# Side-chain replacements in a minibinder against a bacterial hydrogenase maturation protease

Target, a bacterial hydrogenase maturation protease: MAKVLIVGVGNRMRADDAFGPLAIDRLKESMDLPQDWLLLNAGEVPENALGLVDKEKPDRVLLIDACDWGAEPGEVRFFTSEEIEQLPIRTISTHGVPLSFWVKMTLIDHPDLVIELLGIQAEDLTFNQPMTPAVAAVLEQVEEVVRSHLS

Starting minibinder: MELKLIGTYSATEHLIRFVRKEFPDIPELKDVDEAILNVFEDEDGNEEFYVTVYKDGKPVKELRIP

Backbone model:
């Protein structure tokens, strides 16, 4: 039975960048969540998850964040740790330590850890704006998206 | 090649552990108490990472992360 740490990264006040934190809220509301899933809303400070990785020693980490890789708004893609390390810093909204380096730091201490990113293609990252319809539609289904990937 | 600083980040405990493991042959790393990550972008848009480690507020080493 694999222990999974799921980390939402983003800013609730910046349109589609709220996806990660709100995805964690949705998962926490699930009545049927696997007991071996640990959920963390890291906000804009993904380095806060590093201590939890050290303490809990999960088998998998799933990061959830809004990205811009030029896809259609609301498109979902799962990136491997190797892919995350190769992403330009501008692909992922700037939050604390870049996720590419976050992966480097984590894997040197936890070389067998499986790290993945659930990226959603953002359309709007403007401060004090609502999530766009395309991204909001995916948020409504995020539990199924995550369960399907991790099953 | 021109490098432009695009971000500076503090994660001292994890940065120190990282550089000690990445550069095991640098003895100065054993006696440091602070670290920062500086992120640069080169002319081609590639990121370069540098970690500076400190002891008592003084820089001890600056390390380019491969």
């Amino acid at each position: 039975m694999a222990k999974v740490l799921i980390v939402g990264v983003g800013n609730r006040m910046r349109a589609d960048d709220a996806f990660g934190p709100l995805a964690i809220d949705r998962l926490k509301e699930s009545m049927d969540l696997p007991q071996d899933w640990l959920l963390l809303n890291a906000g804009e400070v993904p380095e806060n998850a590093l201590g939890l990785v050290d303490k809990e020693k999960p088998d998998r980490v799933l990061l959830i964040d809004a990205c811009d890789w030029g896809a259609e708004p609301g498109e979902v893609r799962f990136f491997t740790s190797e892919e995350i390390e190769q992403l330009p810093i501008r692909t992922i909204s700037t939050h604390g330590v870049p996720l590419s380096f976050w992966v480097k730091m984590t894997l040197i201490d936890h070389p067998d850890l499986v790290i993945e990113l659930l990226g959603i293609q953002a359309e709007d990252l403007t401060f004090n704006q609502p999530m766009t319809p395309a991204v909001a539609a995916v948020l409504e289904q995020v539990e199924e998206v995550v369960r399907s990937h991790l099953s | 090649m021109e490098l432009k600083l695009i971000g500076t980040y503090s994660a001292t405990e994890h940065l120190i552990r990282f550089v000690r493991k990445e550069f095991p042959d640098i003895p100065e790393l054993k006696d440091v108490d602070e670290a920062i990550l500086n992120v640069f972008e080169d002319e081609d848009g590639n990121e370069e990472f540098y970690v500076t480690v400190y002891k008592d507020g003084k820089p001890v080493k600056e390390l380019r992360i491969p």

All structures and outcomes described here were computed, and none was measured in the laboratory.

(1) The first variant combined L37->M and E47->K in the binder. L37, on the second strand, packed against target F101, while E47, on the third, lay against target P88 and I89 and hydrogen-bonded to the I89 backbone. The pair was predicted to destabilize the complex severely, and the starting design remained the reference for comparison. No reliable binding arrangement emerged. A more flexible side chain beside target F101 or the charge reversal near target R90 could have been responsible.

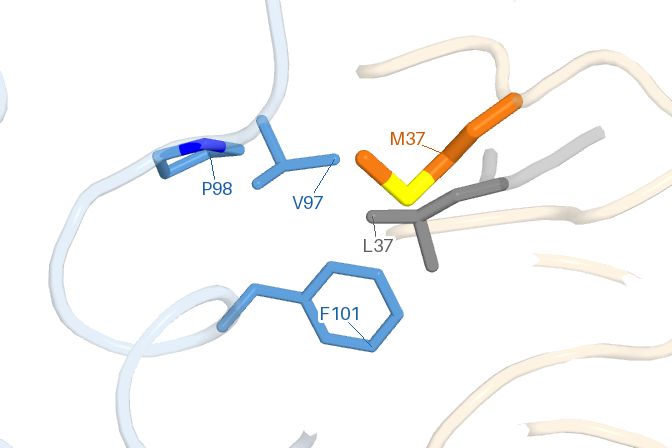
L37->M near target V97, P98 and F101, with the old side chain in gray, the new one in orange and target residues in blue. Dashes in these pictures mark polar contacts in a single prediction; only those that persist from model to model count as bonds in the text.

(2) E22->Y, in the binder's helix, was paired with V51->R on the third strand. The original residues only grazed target I108 and F101, respectively. A large reduction in affinity was expected, and both replacements were discarded. The binder could not be placed with confidence. Putting a charged arginine near the nonpolar ring of target F101 was a plausible cause, although the tyrosine could not be excluded.

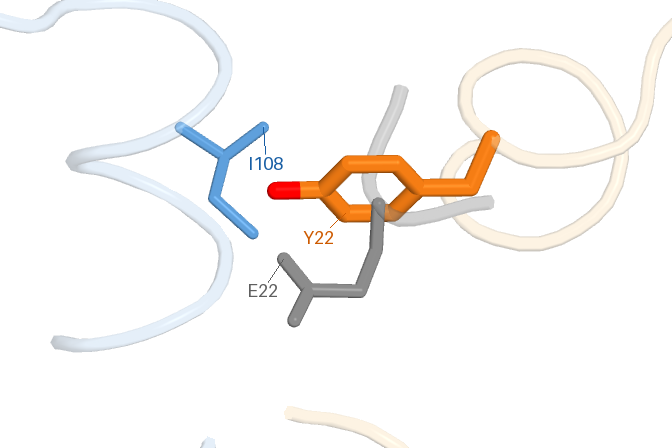
E22->Y beside target I108.

(3) P66->Q changed the binder's last residue, a loop proline in marginal contact with target K104. The variant was predicted to destabilize the complex and was not kept. Glutamine touched target K104 just as lightly, so the contacts offered no explanation. Proline may have helped by restraining the end of the chain.

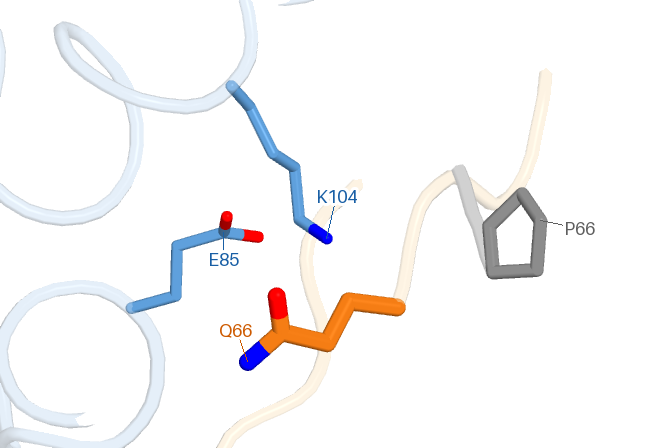
P66->Q with target E85 and K104.

(4) Binder E47, which rested on target P88 and I89 and hydrogen-bonded to the latter's backbone, was changed alone by E47->I. Predicted affinity was essentially unaltered, and the reference was retained. Isoleucine packed against target I89 but lost both the hydrogen bond and the contact with P88. Nonpolar packing apparently compensated, suggesting that the acid was not essential here.

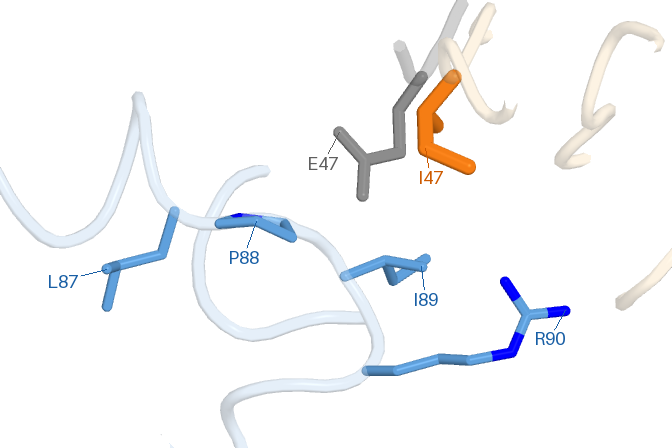
E47->I alongside target L87, P88, I89 and R90.

(5) I6->M altered a residue on the binder's first strand that packed against target I89. No appreciable effect on the stability of the complex was predicted, and isoleucine stayed. Methionine made the same contact, so this position seemed to accept either a branched or an unbranched nonpolar side chain.

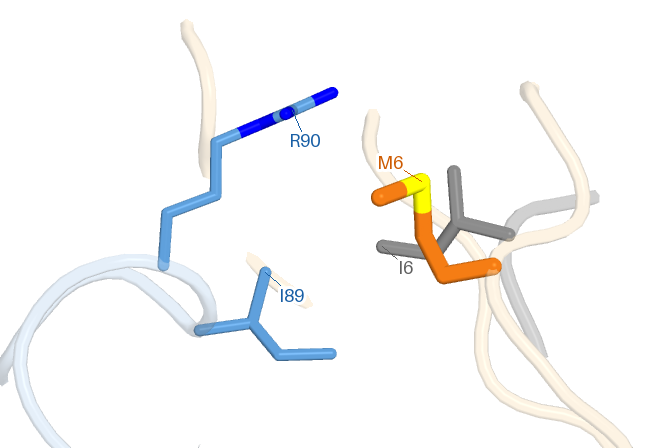
I6->M near target I89 and R90.

(6) On the binder's second strand, E41 formed a salt bridge with target R90, and E41->D shortened it by one carbon. The replacement was expected to leave affinity about the same and was not adopted. Aspartate preserved the salt bridge, probably because the long, flexible arginine could accommodate either acid.

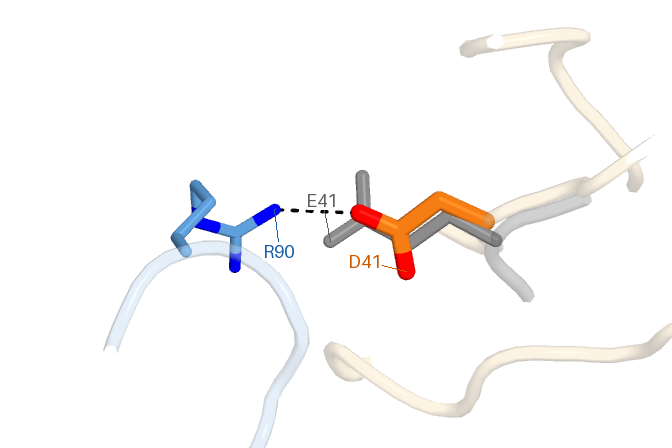
E41->D opposite target R90.

(7) L15->Q and F49->V were introduced together. L15, in the binder's helix, packed against target F101 and M105, and F49, on the third strand, also met F101. This combination was predicted to destabilize the complex greatly and was dropped. It yielded no dependable model of the interface. One replacement added polarity and the other removed bulk, so either could have disrupted the hydrophobic cluster around target F101.

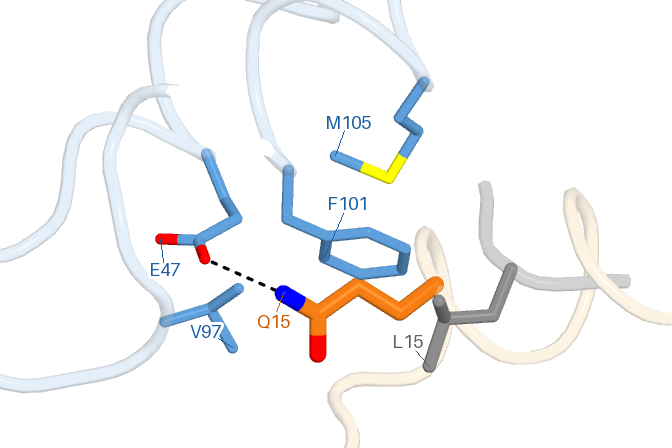
L15->Q with target E47, V97, F101 and M105.

(8) E34->D and F40->Y both lay on the binder's second strand, where neither original residue made a persistent contact with the target. Together they were expected to enhance affinity, and the variant became the reference, carrying D34 and Y40 forward. The new residues made no lasting target contact either. An indirect effect on the strand, which also bore the interface residues L37, V39 and E41, was possible, but the contacts did not explain the gain and neither replacement could be credited alone.

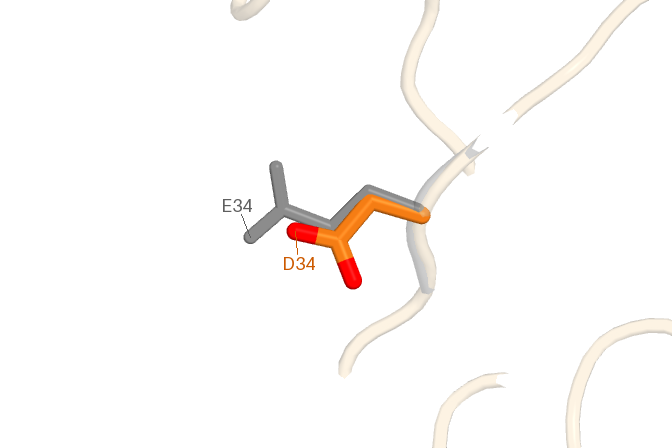
E34->D, with no target residue close enough to be drawn.

(9) P66->Q was made in the new reference, again replacing the terminal proline that brushed target K104. The complex was predicted to be destabilized, so proline was kept. Glutamine remained in marginal contact with target K104, while binder F49 gained packing against target P98. The agreement between two backgrounds supported a preference for proline, although the contacts still did not account for it.

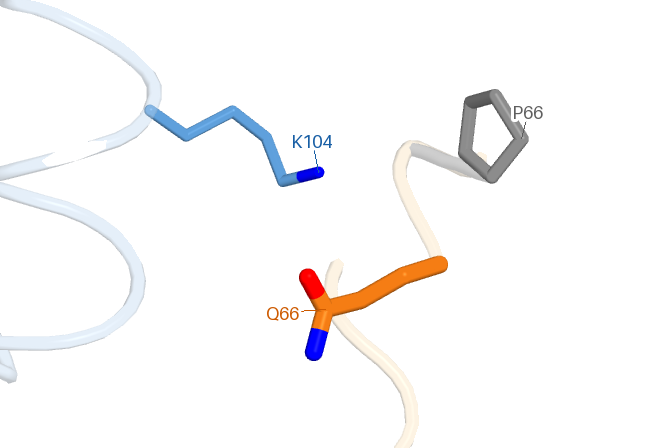
P66->Q beside target K104.

(10) L37->V placed a shorter, β-branched side chain where the binder's leucine packed against target F101. This was expected to reduce affinity, and the reference stood. Valine still reached target F101, but its neighbors shifted: binder V39 gained contact with target P98, and binder E47 left target P88 and hydrogen-bonded to S100. The sheet may have settled differently to make up for the missing bulk, implying that size and shape mattered here as well as hydrophobicity.

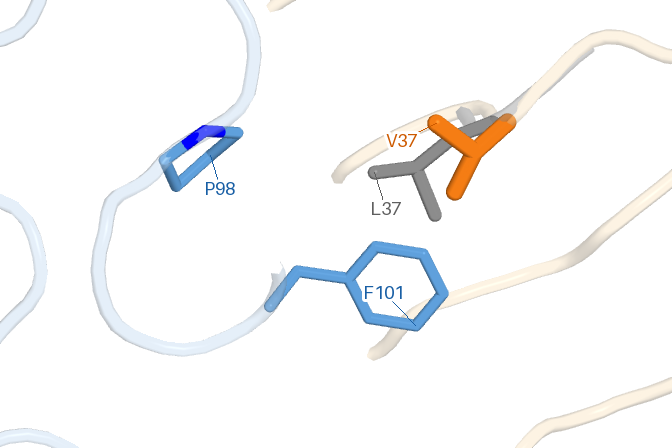
L37->V near target P98 and F101.

(11) The next variant joined L37->H with E47->Q, altering the binder's contact with target F101 and its packing and hydrogen bond at target P88 and I89. Pronounced destabilization of the complex was predicted, and neither replacement was retained. No trustworthy bound structure was obtained. Because binder position 47 had tolerated isoleucine whereas position 37 had not tolerated even valine, the polar histidine was the likelier cause, though it was not tested alone.

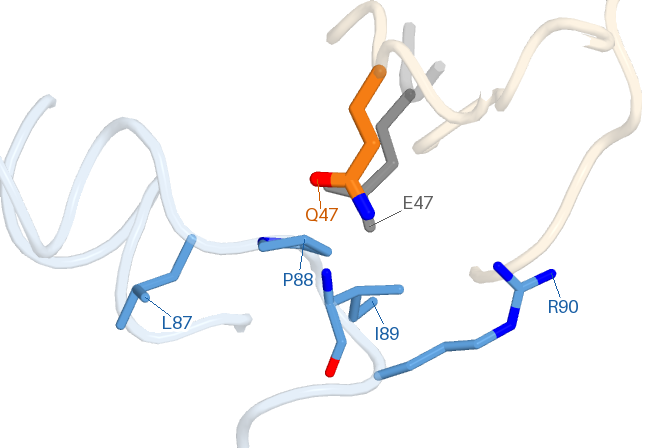
E47->Q in the binder, alongside target L87, P88, I89 and R90.

(12) E22->Q neutralized the binder's helical glutamate at the edge of target I108, and L37->R replaced the leucine lying against target F101. The pair was expected to reduce affinity sharply and was set aside. The binder's placement was again unresolved. Burying a charge against target F101 would probably be costly, consistent with the poor showing of every variant lacking L37, but a contribution from the glutamine remained possible.

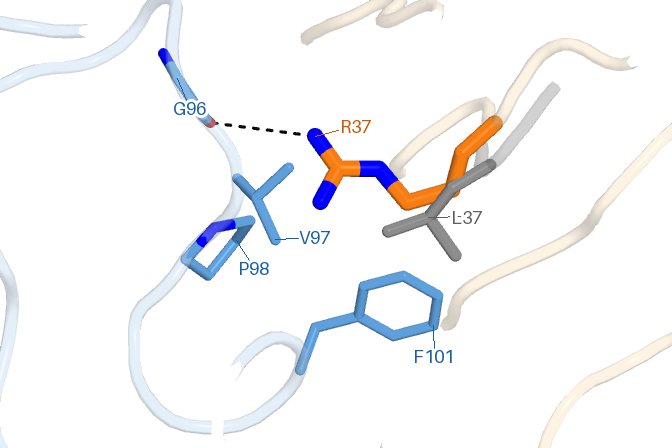
L37->R with target G96, V97, P98 and F101.

(13) H14, in the binder's helix, packed against target L50 and hydrogen-bonded to D54. The replacement H14->F was predicted to destabilize the complex and was not carried forward. Phenylalanine lost the hydrogen bond but touched a much broader patch, comprising target E47, L50, V97, F101, W102 and M105. Binder Y9, A11 and R17 also gained contacts, whereas L15 lost target M105 and F18 lost target K104. The larger ring may have displaced the helix, so that more extensive contact did not amount to a better fit.

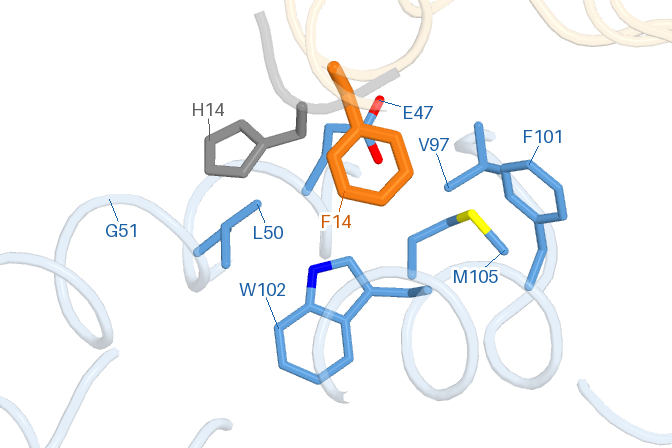
H14->F among target E47, L50, V97, F101, W102 and M105.

(14) A11->S added a hydroxyl to a binder loop residue that lightly touched target E47, L50 and V97. Little change in affinity was expected, and the reference was unchanged. Serine packed against target E47, while binder H14 lost its hydrogen bond to target D54 and binder L15 its contact with target M105. Either the gain offset the losses or these interactions contributed little.

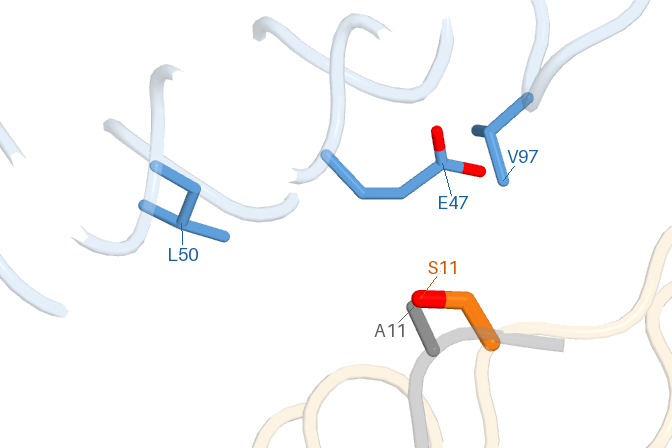
A11->S near target E47, L50 and V97.

(15) Y9->L replaced the tyrosine on the binder's first strand that covered the target loop at G96, V97 and P98. A reduction in affinity was expected, so tyrosine was retained. Leucine kept target P98 but exchanged G96 and V97 for E47 and W102. Nearby, binder S10 formed a backbone hydrogen bond with target E47, binder A11 packed against that same residue, and binder H14 reached target M105. These additions apparently could not make up for a flat ring lying along the loop.

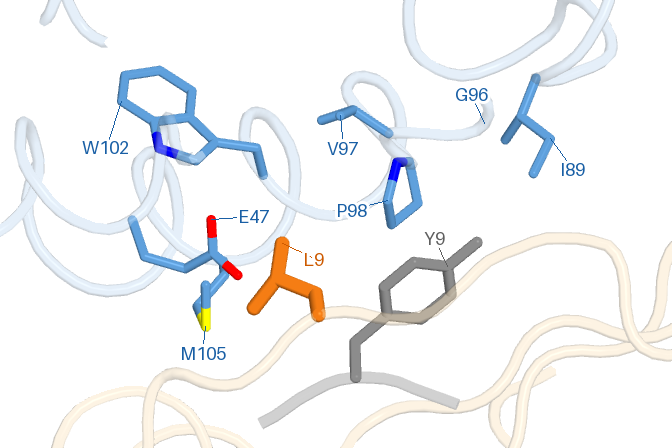
Y9->L with target E47, G96, V97, P98 and W102.

(16) H14->Y was combined with V51->I. The binder's histidine had contacted target L50 and D54, and its valine had only skimmed target F101. The variant was predicted to destabilize the complex and was not adopted. Tyrosine occupied the same broad patch as phenylalanine had, and isoleucine packed against target F101. Among other shifts, binder L15 lost target M105, binder K21 moved from target I108 toward D109, and binder I65 lost target F101. The resemblance to H14->F pointed to the larger ring, although the isoleucine's effect was not isolated.

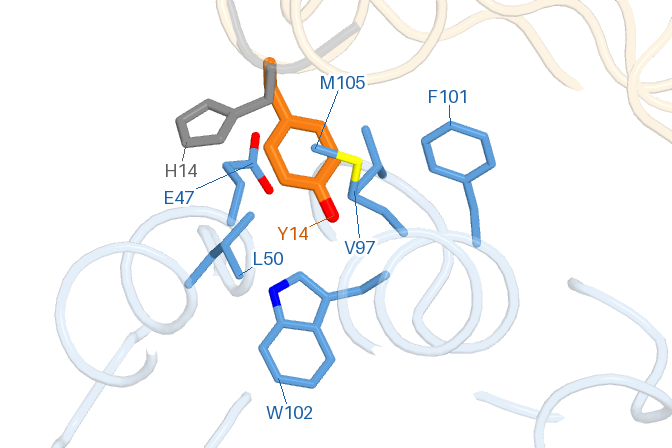
H14->Y among target E47, L50, V97, F101, W102 and M105, with the old binder superimposed on the new pose.

(17) E22->K reversed the charge of the binder's helical residue that just reached target I108. The replacement was predicted to stabilize the complex, and the variant became the reference, with K22 added to D34 and Y40. Lysine packed against target I108, and binder A11 against target E47, while the binder's H14 hydrogen bond to target D54 and L15 contact with target M105 disappeared. The aliphatic stem of lysine probably suited the isoleucine. Its charge may also have been favorable near target D109, although it formed no salt bridge.

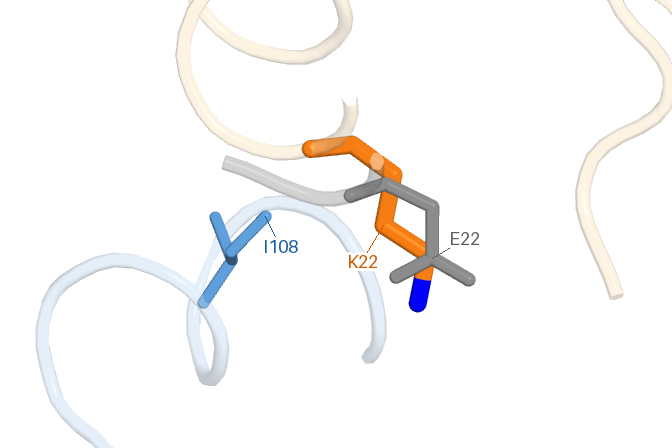
E22->K beside target I108.

(18) E41->N and F49->Y were made together in the binder, where E41 was paired with target R90 and F49 packed against target I89 and F101. The combination was expected to reduce affinity, leaving the reference in place. Asparagine made no sustained target contact. Tyrosine kept target F101 and hydrogen-bonded to S100 but lost I89. Loss of the salt bridge, which the tolerated aspartate had preserved, was a plausible cause, but the altered aromatic packing could also have contributed.

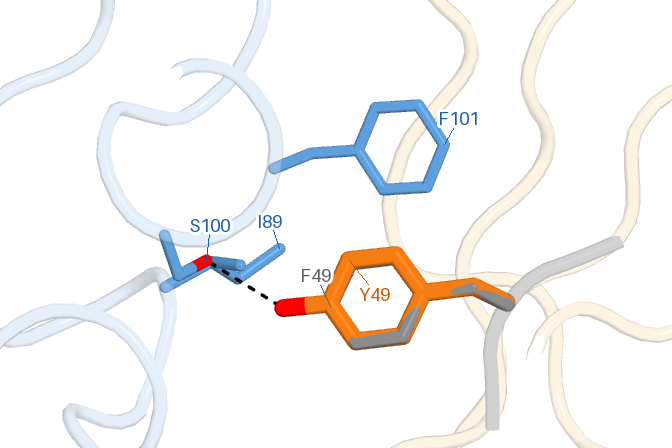
F49->Y with target I89, S100 and F101.

The best design was variant 17, which carried E22->K, E34->D and F40->Y. Its interface was modelled with confidence, and it was expected to enhance affinity greatly over the starting design.

Final minibinder: MELKLIGTYSATEHLIRFVRKKFPDIPELKDVDDAILNVYEDEDGNEEFYVTVYKDGKPVKELRIP

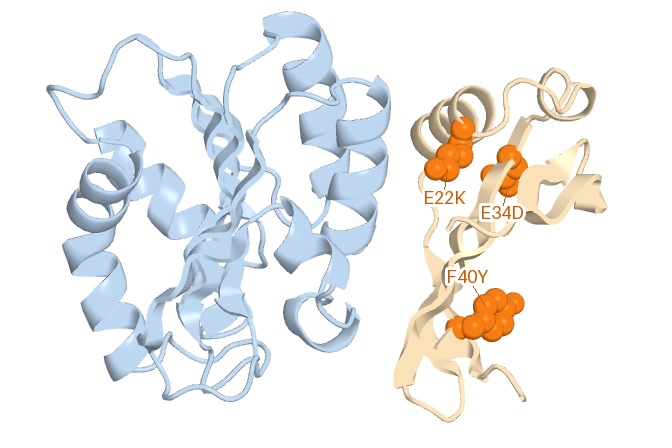
The final complex, with the target in pale blue, the binder in pale orange and side chains that differ from the start as orange spheres.

The predictions favored a hydrophobic cluster around target F101, formed by binder L15, F18, L37, F49 and I65, with F18 extending to target K104, M105 and I108. Leucine was preferred to valine at position 37, and polar or charged residues entered this cluster only in paired variants that fared poorly. A second patch centered on target I89, which met binder I6, Y9, V39, E47 and F49. Methionine was tolerated at position 6 and isoleucine at 47, whereas position 9 favored tyrosine over leucine against the target's G96–P98 loop.

Around these patches, the models favored complementary charges. Either acid at binder position 41 paired with target R90. Binder R17 formed salt bridges with target D54 and D109, and binder K21 with target D109, although neither residue was varied. Lysine was preferred to glutamate at position 22, beside target I108. The predictions also favored the terminal P66, whose backbone hydrogen-bonded to target K104 in the final model, and the D34 and Y40 pair, whose benefit remained unexplained. They argued against shrinking or polarizing the side chains around target F101, and against a ring larger than histidine at binder position 14, even where it added contacts.